Redesigning an antibody Fv against an NTF2 family protein

The target is a nuclear transport factor 2 family protein from Gammaproteobacteria.

Target sequence: MSKELELAKYYFDLSNTSDFTAIATLFDEKSTFCTRNLDYFIGVKNIMSMQKAHHGSYQKLHWEVTTVEEVKSGVIRFEFDFSGLNKVNELIQFSGIEYVVIRDGIIRHIDIRSA

Starting Fv, with heavy and light chains each numbered sequentially: VH: QVQLQQSGPGLVKPSGTLSLTCAVSGASLSDYFFFSWVRQSPGRGLEWIGGILTTGRTVYSPSLKSRVTMSVDQPKNQFSLHLTSVTAADTAVYYCARKRPGFDYWGQGTLVTVSS VL: DIQLTQSPSSLSVSVGDRVTITCRASQAISNALAWYQQKPGKAPKLLLYAVDNLASGVPSRFSGSGSGTDFTLTISSLQPEDFATYYCQHHYDGYFFGGGTKVEIK

Co-folded model of the target and the binder:
Amino acid sequence: MSKELELAKYYFDLSNTSDFTAIATLFDEKSTFCTRNLDYFIGVKNIMSMQKAHHGSYQKLHWEVTTVEEVKSGVIRFEFDFSGLNKVNELIQFSGIEYVVIRDGIIRHIDIRSA
Amino acid sequence: QVQLQQSGPGLVKPSGTLSLTCAVSGASLSDYFFFSWVRQSPGRGLEWIGGILTTGRTVYSPSLKSRVTMSVDQPKNQFSLHLTSVTAADTAVYYCARKRPGFDYWGQGTLVTVSS
Amino acid sequence: DIQLTQSPSSLSVSVGDRVTITCRASQAISNALAWYQQKPGKAPKLLLYAVDNLASGVPSRFSGSGSGTDFTLTISSLQPEDFATYYCQHHYDGYFFGGGTKVEIK
């Protein structure tokens, strides 16, 4: 199993526990993140601010990975089911596809699409 | 199976440098991504000092950032802590730990006393 | 910094008692909370992560609950080996521990 695949899986584990201290070490100032709403973020500072705001809008949240595959060297594709209980007790659910692009031990880009 | 074994001197002079090493056995450092140092002093609770990815990238507690460095020695399967300009306030039991998902494996602890 | 306040600071209890320990964060931390047990002379032991997930080998009498700012560790029926100090810890922004709750024999 490649180091890139293991790192991408670790990122999902960290996301599921909202461990932003560790997550921040996986990105740098050139990293990019595109959300399923086509919001685009450049740099670890902006990515972490967005991630904290997103996770902070939920009381509970979980990404259940259903499929993971390194589709090209350093390009990992996840399929997942998201479930979250927001601050007004509404259950938000959707399925998605996430590409995690890794070079030299750094997440270069994350791209999320609705399934 | 996985063990974290600490080593380093237990006595450090004021204004000196505290240096500790954590050796990993039963697994490679490359099997775990994030390691940390945590300290505990009498009358104080647990205090996180900093963490290091096995790739060498670090994150430090803001209160200690100016005095702390950490490093990884992949060939020796070890990671290290250096804390400079120590005072009596740095006297504590120091632990290394790995994180996945919480801090689930800890070293045995090393009491470091800062005394003249 | 996000502060964690544990209460109570100590408990005097008997074997078989239900024990409840609370942890309050100074701002919302989503599910970024873990619980640890520590006995004298020993390193902390992970009990729960992400609020309510039991760590490997931890007995089911331990459970966690809460969200946002208010969190609880419950021991449903205290056993002799459960006399210890318990710490909450968040990992939302930095890693910070609560002040601890000492659970003592009555």
């Amino acid at each position: 199993m490649s180091k890139e695949l293991e790192l991408a899986k670790y990122y999902f584990d960290l996301s599921n526990t909202s461990d932003f201290t560790a997550i921040a070490t996986l990105f740098d100032e050139k990293s990019t993140f595109c959300t399923r709403n086509l919001d685009y973020f450049i740099g670890v500072k902006n990515i972490m601010s967005m991630q904290k705001a997103h996770h902070g809008s939920y009381q509970k949240l979980h990404w259940e990975v259903t499929t993971v595959e390194e589709v090209k060297s350093g390009v990992i594709r996840f399929e997942f089911d998201f479930s979250g209980l927001n601050k007004v007790n509404e259950l938000i659910q959707f399925s998605g596809i996430e590409y995690v692009v890794i070079r030299d031990g750094i997440i270069r880009h994350i791209d999320i699409r609705s399934a | 199976q996985v063990q974290l074994q600490q080593s380093g001197p237990g006595l450090v002079k004021p204004s000196g440098t505290l240096s500790l090493t954590c050796a990993v056995s039963g697994a490679s450092l490359s099997d775990y991504f994030f390691f940390s140092w945590v300290r505990q002093s009498p009358g104080r609770g647990l205090e996180w000092i900093g963490g290091i990815l096995t790739t060498g990238r670090t994150v430090y507690s803001p209160s200690l950032k100016s005095r702390v460095t950490m490093s990884v020695d992949q060939p020796k399967n070890q990671f290290s802590l250096h804390l400079t300009s120590v005072t009596a306030a740095d006297t504590a039991v120091y632990y290394c730990a790995r994180k996945r998902p919480g801090f689930d494996y800890w070293g045995q602890g090393t009491l470091v006393t800062v005394s003249s | 910094d996000i502060q964690l306040t544990q209460s109570p600071s100590s408990l005097s209890v008997s074997v078989g008692d239900r024990v409840t320990i609370t942890c309050r964060a100074s701002q919302a931390i989503s599910n970024a909370l873990a619980w640890y047990q520590q006995k004298p002379g020993k390193a902390p032991k992970l009990l729960l992560y992400a609020v309510d997930n039991l760590a490997s080998g931890v007995p089911s009498r331990f459970s966690g609950s809460g969200s946002g700012t208010d969190f609880t560790l419950t021991i449903s029926s205290l056993q002799p080996e459960d006399f210890a100090t318990y710490y909450c810890q968040h990992h939302y922004d930095g890693y910070f521990f609560g002040g601890g709750t000492k659970v003592e024999i009555k």

All structures and binding outcomes here are computed predictions, not measurements.

1. The first candidate has tyrosine in place of heavy Leu53, which lies against target Thr25 and Leu26, and phenylalanine in place of light Tyr95, which touches target Thr21 and hydrogen-bonds to Asp19. Predicted binding is weaker, so the starting design remains the parent. Tyr53 adds contact with target Tyr10, but Phe95 lacks the hydroxyl for Asp19, which may be the greater cost.

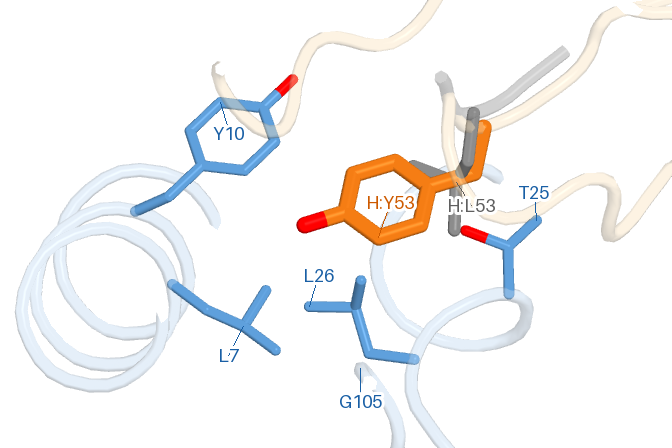
Tyrosine in place of heavy Leu53 near target Tyr10, Thr25 and Leu26, with the old side chain gray, the new orange and target residues blue. Only one of the repeated predictions is pictured each time, with dashes for its possible hydrogen bonds; a bond that most other predictions lack is treated as absent in the text.

2. Tyrosine goes in place of light His91 and aspartate in place of light Tyr92. The histidine contacts target Thr17, Asp19 and Phe20; the tyrosine rests against Phe20 and Lys52. The pair is predicted to diminish binding sharply and is dropped. No reliable pose emerges, so the contacts cannot say why.

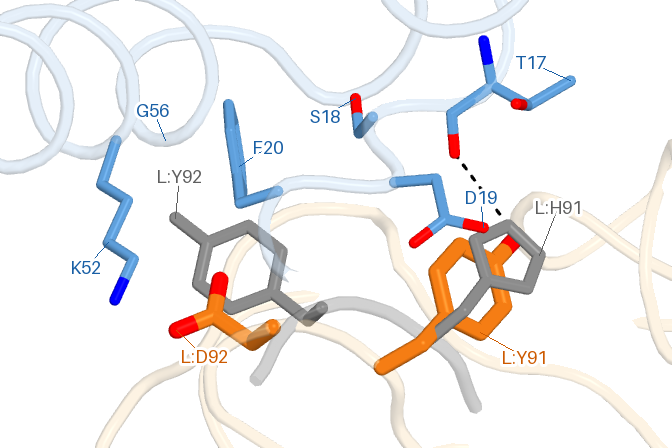
Tyrosine at light 91 and aspartate at light 92, with target Thr17, Asp19, Phe20 and Lys52.

3. Aspartate in place of light Tyr92 now comes with tyrosine in place of light Asn31, which hydrogen-bonds to target Ser18 and the Asn16 backbone. Predicted binding is much weaker, and the parent stays. Tyr31 keeps those bonds and reaches target Lys60 and Leu61, but Asp92 only grazes Phe20 and neighboring contacts slip. Losing the ring at 92 plausibly hurts, as might bulk at 31.

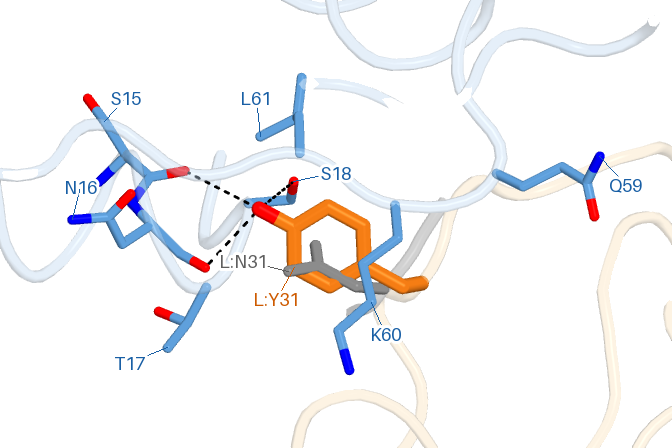
Tyrosine in place of light Asn31, with target Asn16, Ser18, Lys60 and Leu61.

4. This candidate puts tryptophan in place of heavy Phe34, which sits against target Tyr10 and Ala22, and tyrosine in place of heavy Leu53, beside target Thr25 and Leu26. The mutations are predicted to boost binding, making this the parent. Trp34 keeps the old contacts and adds packing and a hydrogen bond with Thr25, while Tyr53 meets target Leu7 and Leu26. The larger rings probably cover this mostly nonpolar helical surface more fully.

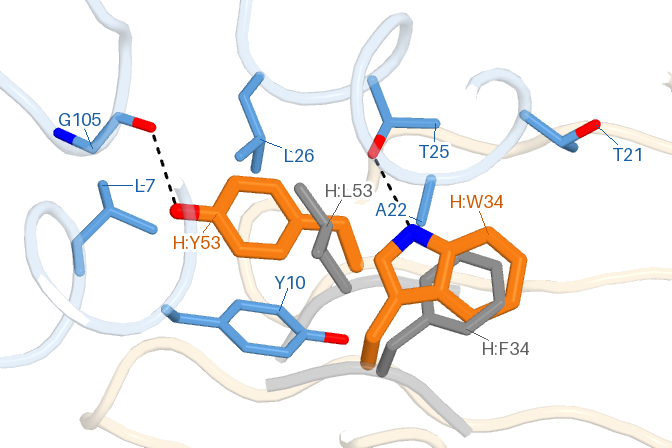
Tryptophan at heavy 34 and tyrosine at heavy 53, with target Leu7, Tyr10, Ala22, Thr25 and Leu26.

5. Leucine goes in place of both light Asn31, the partner of target Asn16 and Ser18, and light Tyr92, which touches target Phe20 and bonds to the Lys52 backbone. Predicted binding falls steeply, and the candidate is set aside. Its pose is too uncertain to interpret, though leucine cannot supply either side chain's hydrogen bonding.

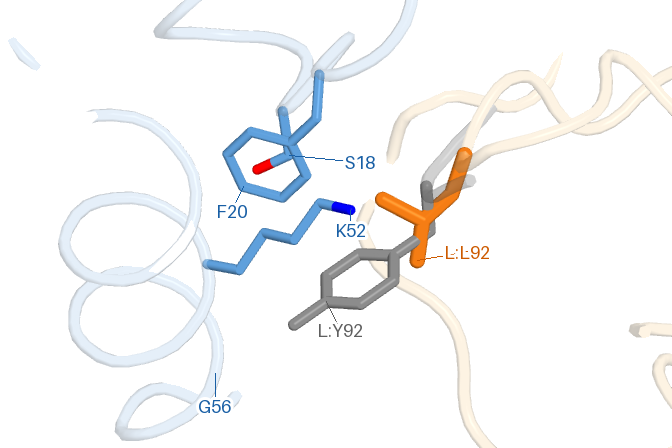
Leucine in place of light Tyr92, with target Ser18, Phe20 and Lys52.

6. Next come serine in place of light His91, which contacts target Thr17 and Asp19, and tryptophan in place of light Tyr92, next to target Phe20. Predicted binding is stronger, and both carry forward. Ser91 retains the Thr17 backbone bond and the Asp19 contact, while Trp92 spreads across target Ser18, Phe20, His55 and Gly56. A broad ring with a small neighbor seems to suit this patch, though their contributions cannot be separated.

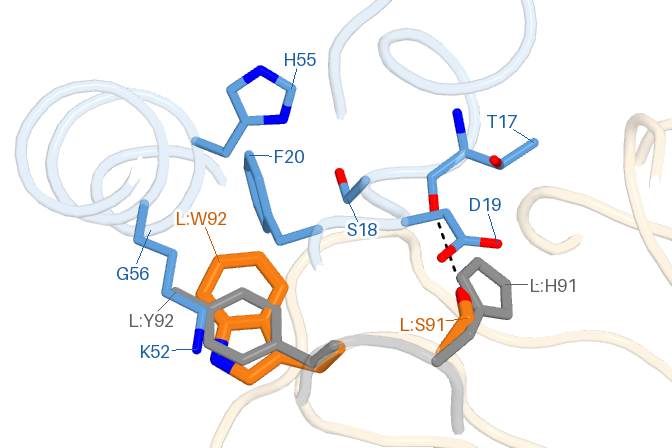
Serine at light 91 and tryptophan at light 92, with target Thr17, Asp19, Phe20 and His55.

7. Arginine goes in place of light Ser30, which bonds to the backbone of target His55 and Tyr58, and lysine in place of light Ser91, beside target Thr17 and Asp19. This is predicted to diminish binding, so the parent stands. Arg30 turns to target Ser18 and Gln59, Lys91 forms no salt bridge with Asp19, and light Asn31 loses its hydrogen bonds. The long side chains may crowd a close-fitting polar network.

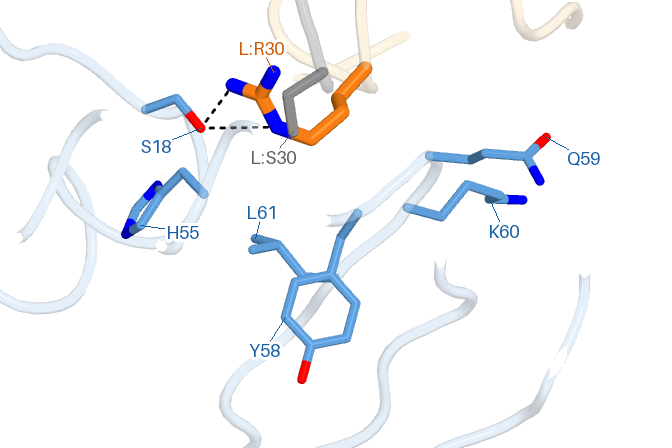
Arginine in place of light Ser30, with target Ser18, His55, Tyr58 and Gln59.

8. The candidate has asparagine in place of light Asp93, salt-bridged to target Lys52, and alanine in place of light Gly94, whose backbone bonds to target Thr21. Predicted binding is essentially unchanged, and neither is kept. The backbone bond survives, while the salt bridge goes and is apparently dispensable.

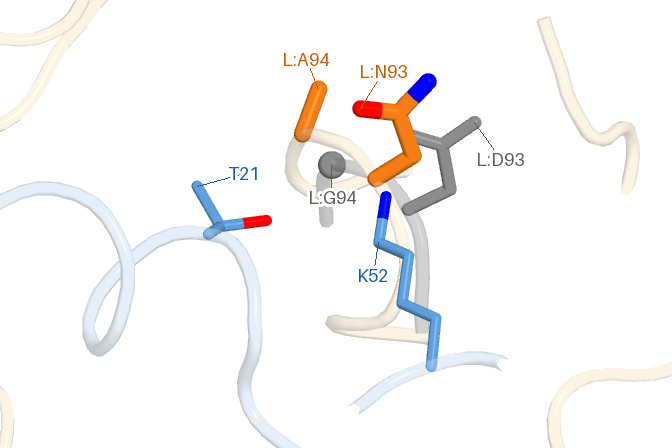
Asparagine at light 93 and alanine at light 94, with target Thr21 and Lys52.

9. Asparagine in place of light Asp93 is paired with isoleucine in place of light Trp92, the ring covering target Phe20 and His55. Predicted binding weakens, and the parent is retained. Ile92 merely brushes target Ser18, and light Ser30 loses its bonds to the target backbone. Since Asn93 was tolerated in candidate 8, the missing ring is the likely cause.

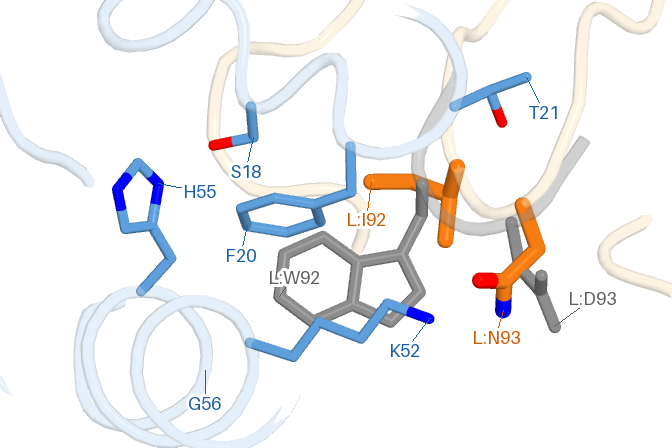
Isoleucine at light 92 and asparagine at light 93, with target Ser18, Phe20, Lys52 and His55.

10. Here tyrosine goes in place of light Asp52, salt-bridged to target Lys60, and arginine in place of light Gly94, beside target Thr21. The pair makes little difference to predicted binding and is not adopted. Tyr52 finds no lasting partner, and Arg94 keeps the Thr21 bond, presumably because that needs only the main chain.

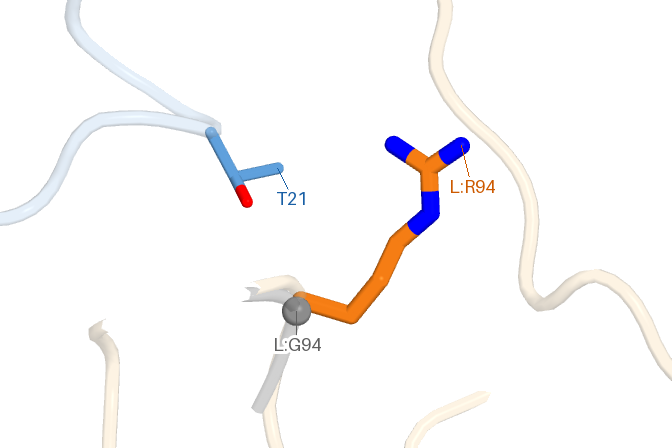
Arginine in place of light Gly94, with target Thr21.

11. Leucine goes in place of heavy Thr55, at the fringe of target Asp104 and Gly105, and tyrosine in place of heavy Lys99, which salt-bridges target Asp19 and bonds through its backbone to Tyr10. Predicted binding holds level, leaving the parent as it is. Leu55 stays peripheral. Tyr99 keeps the backbone bond and hydrogen-bonds to Asp19, suggesting that the charge is unnecessary.

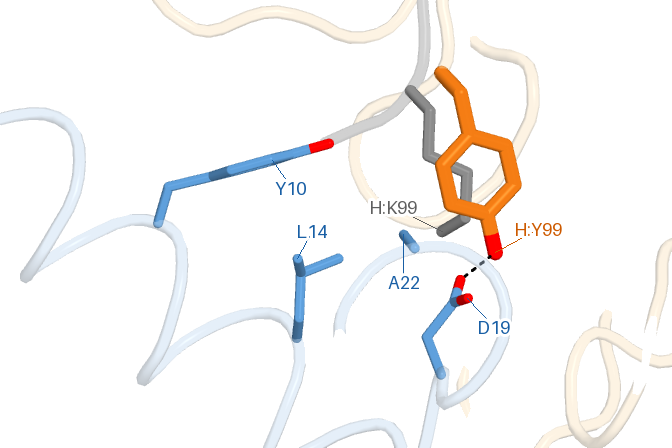
Tyrosine in place of heavy Lys99, with target Tyr10, Leu14 and Asp19.

12. Tyrosine in place of light Asp52, the partner of target Lys60, returns with glutamate in place of light Ser30, bonded to target His55 and Tyr58. Far weaker binding is predicted, and both are discarded. Glu30 gains a salt bridge to target Lys87 but gives up the serine's bonds. As Tyr52 was tolerated in candidate 10, glutamate is the likelier culprit, perhaps too long and charged to approach the target backbone.

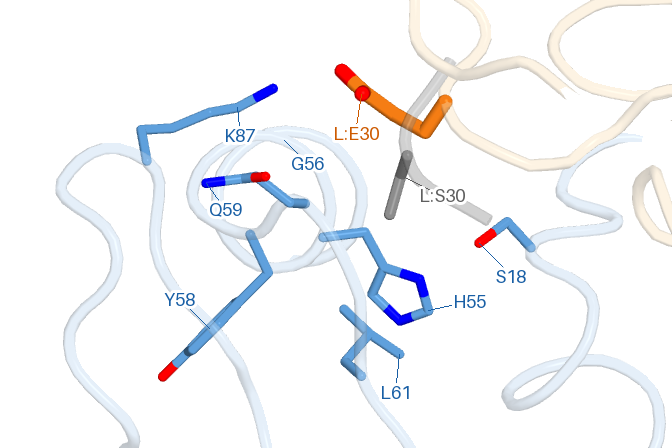
Glutamate in place of light Ser30, with target His55, Gly56, Tyr58 and Lys87.

13. This candidate has isoleucine in place of heavy Tyr32, which contacts target Lys3, Leu7 and Gly105, and threonine in place of light Ser91, next to target Thr17 and Asp19. Predicted binding is about the same, so the parent continues. Ile32 settles against target Glu6 and Leu7, and Thr91 bonds to Ser18, Phe20 and Thr21. The new contacts appear only to offset those lost.

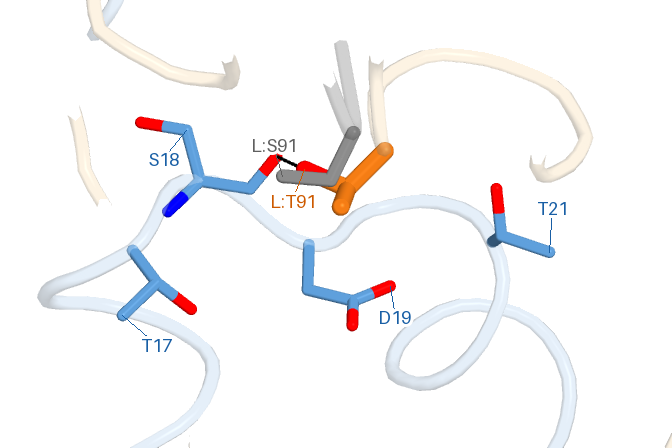
Threonine in place of light Ser91, with target Thr17, Ser18, Asp19 and Thr21.

14. Phenylalanine goes in place of heavy Arg100, which lies against target Tyr10 and salt-bridges Asp13, and glycine in place of light Tyr49, which skims target Thr17. No real change in binding is predicted, and neither is retained. Gly49 makes no steady contact, while Phe100 still meets Tyr10, so packing may matter more here than charge.

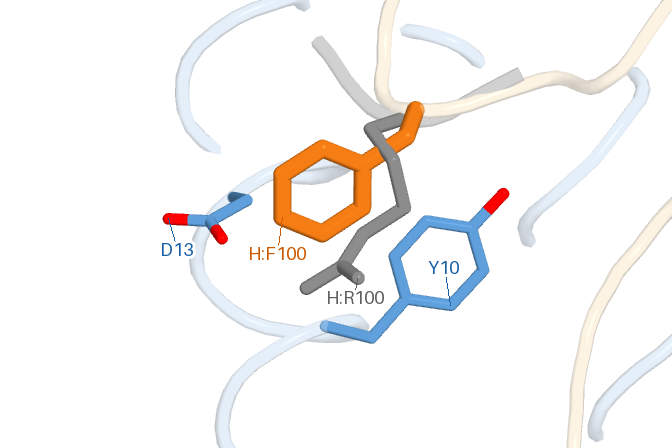
Phenylalanine in place of heavy Arg100, with target Tyr10 and Asp13.

15. Alanine goes in place of heavy Val59, which touches target Thr21, and leucine in place of heavy Lys99, the partner of target Asp19 and Tyr10. Together they are predicted to boost binding, and the candidate becomes the parent. Ala59 makes scant contact, and Leu99 keeps only the backbone bond to Tyr10. Heavy Trp34 gains a backbone bond to Tyr10, however, and heavy Tyr53 shifts toward Tyr10 and Ala22. The benefit may be indirect, since the mutated residues' own contacts do not explain it.

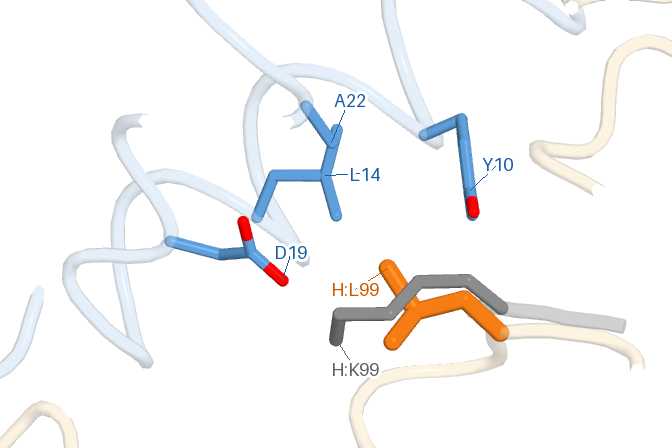
Leucine in place of heavy Lys99, with target Tyr10, Leu14 and Asp19.

16. Phenylalanine goes in place of heavy Leu99, backbone-bonded to target Tyr10, and serine in place of light Asn31, bonded to target Asn16 and Ser18. Predicted binding is much weaker, and the parent stays. Phe99 adds contact with target Leu14 and Asp19, but Ser31 loses the asparagine's bonds. That loss is the likelier explanation, since a ring at heavy 99 was tolerated in candidate 11.

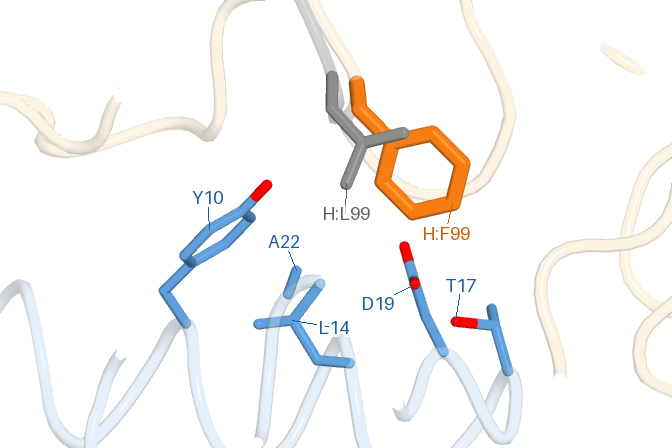
Phenylalanine in place of heavy Leu99, with target Tyr10, Leu14 and Asp19.

Candidate 15 is the best overall, with a confidently modelled interface and much stronger predicted binding than the start. It carries heavy Trp34, Tyr53, Ala59 and Leu99, and light Ser91 and Trp92.

Final sequence: VH: QVQLQQSGPGLVKPSGTLSLTCAVSGASLSDYFWFSWVRQSPGRGLEWIGGIYTTGRTAYSPSLKSRVTMSVDQPKNQFSLHLTSVTAADTAVYYCARLRPGFDYWGQGTLVTVSS VL: DIQLTQSPSSLSVSVGDRVTITCRASQAISNALAWYQQKPGKAPKLLLYAVDNLASGVPSRFSGSGSGTDFTLTISSLQPEDFATYYCQHSWDGYFFGGGTKVEIK

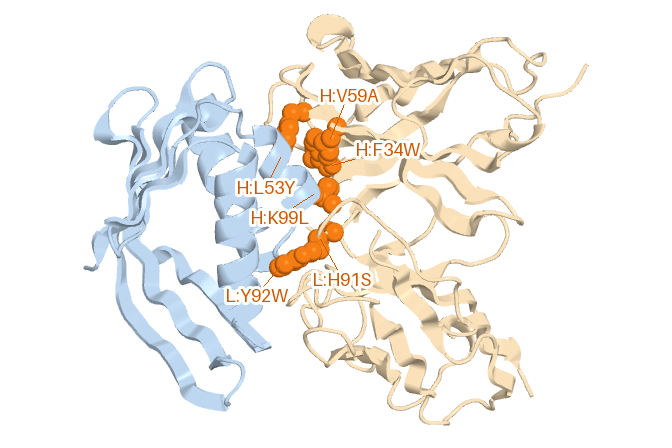
The final complex, with the target pale blue, the binder pale orange and side chains that differ from the start as orange spheres.

The predictions favor aromatic cover on two target patches: heavy Trp34 and Tyr53 over Tyr10, Ala22, Thr25 and Leu26, and light Trp92 over Phe20 and His55. They also favor compact polar side chains along target Asn16 to Thr21 and beside His55: light Ser30, Asn31, serine or threonine at 91, and the hydroxyl of Tyr95 for Asp19. Heavy 99 and light 94 bond through their backbones and accept varied side chains, with leucine at 99 in the best design. Salt bridges to target Asp13, Asp19, Lys52 and Lys60 look expendable. Although mutations always came in pairs, the predictions argue against long charged residues at light 30, bulk at light 91, replacing light Asn31, and removing the ring at light 92.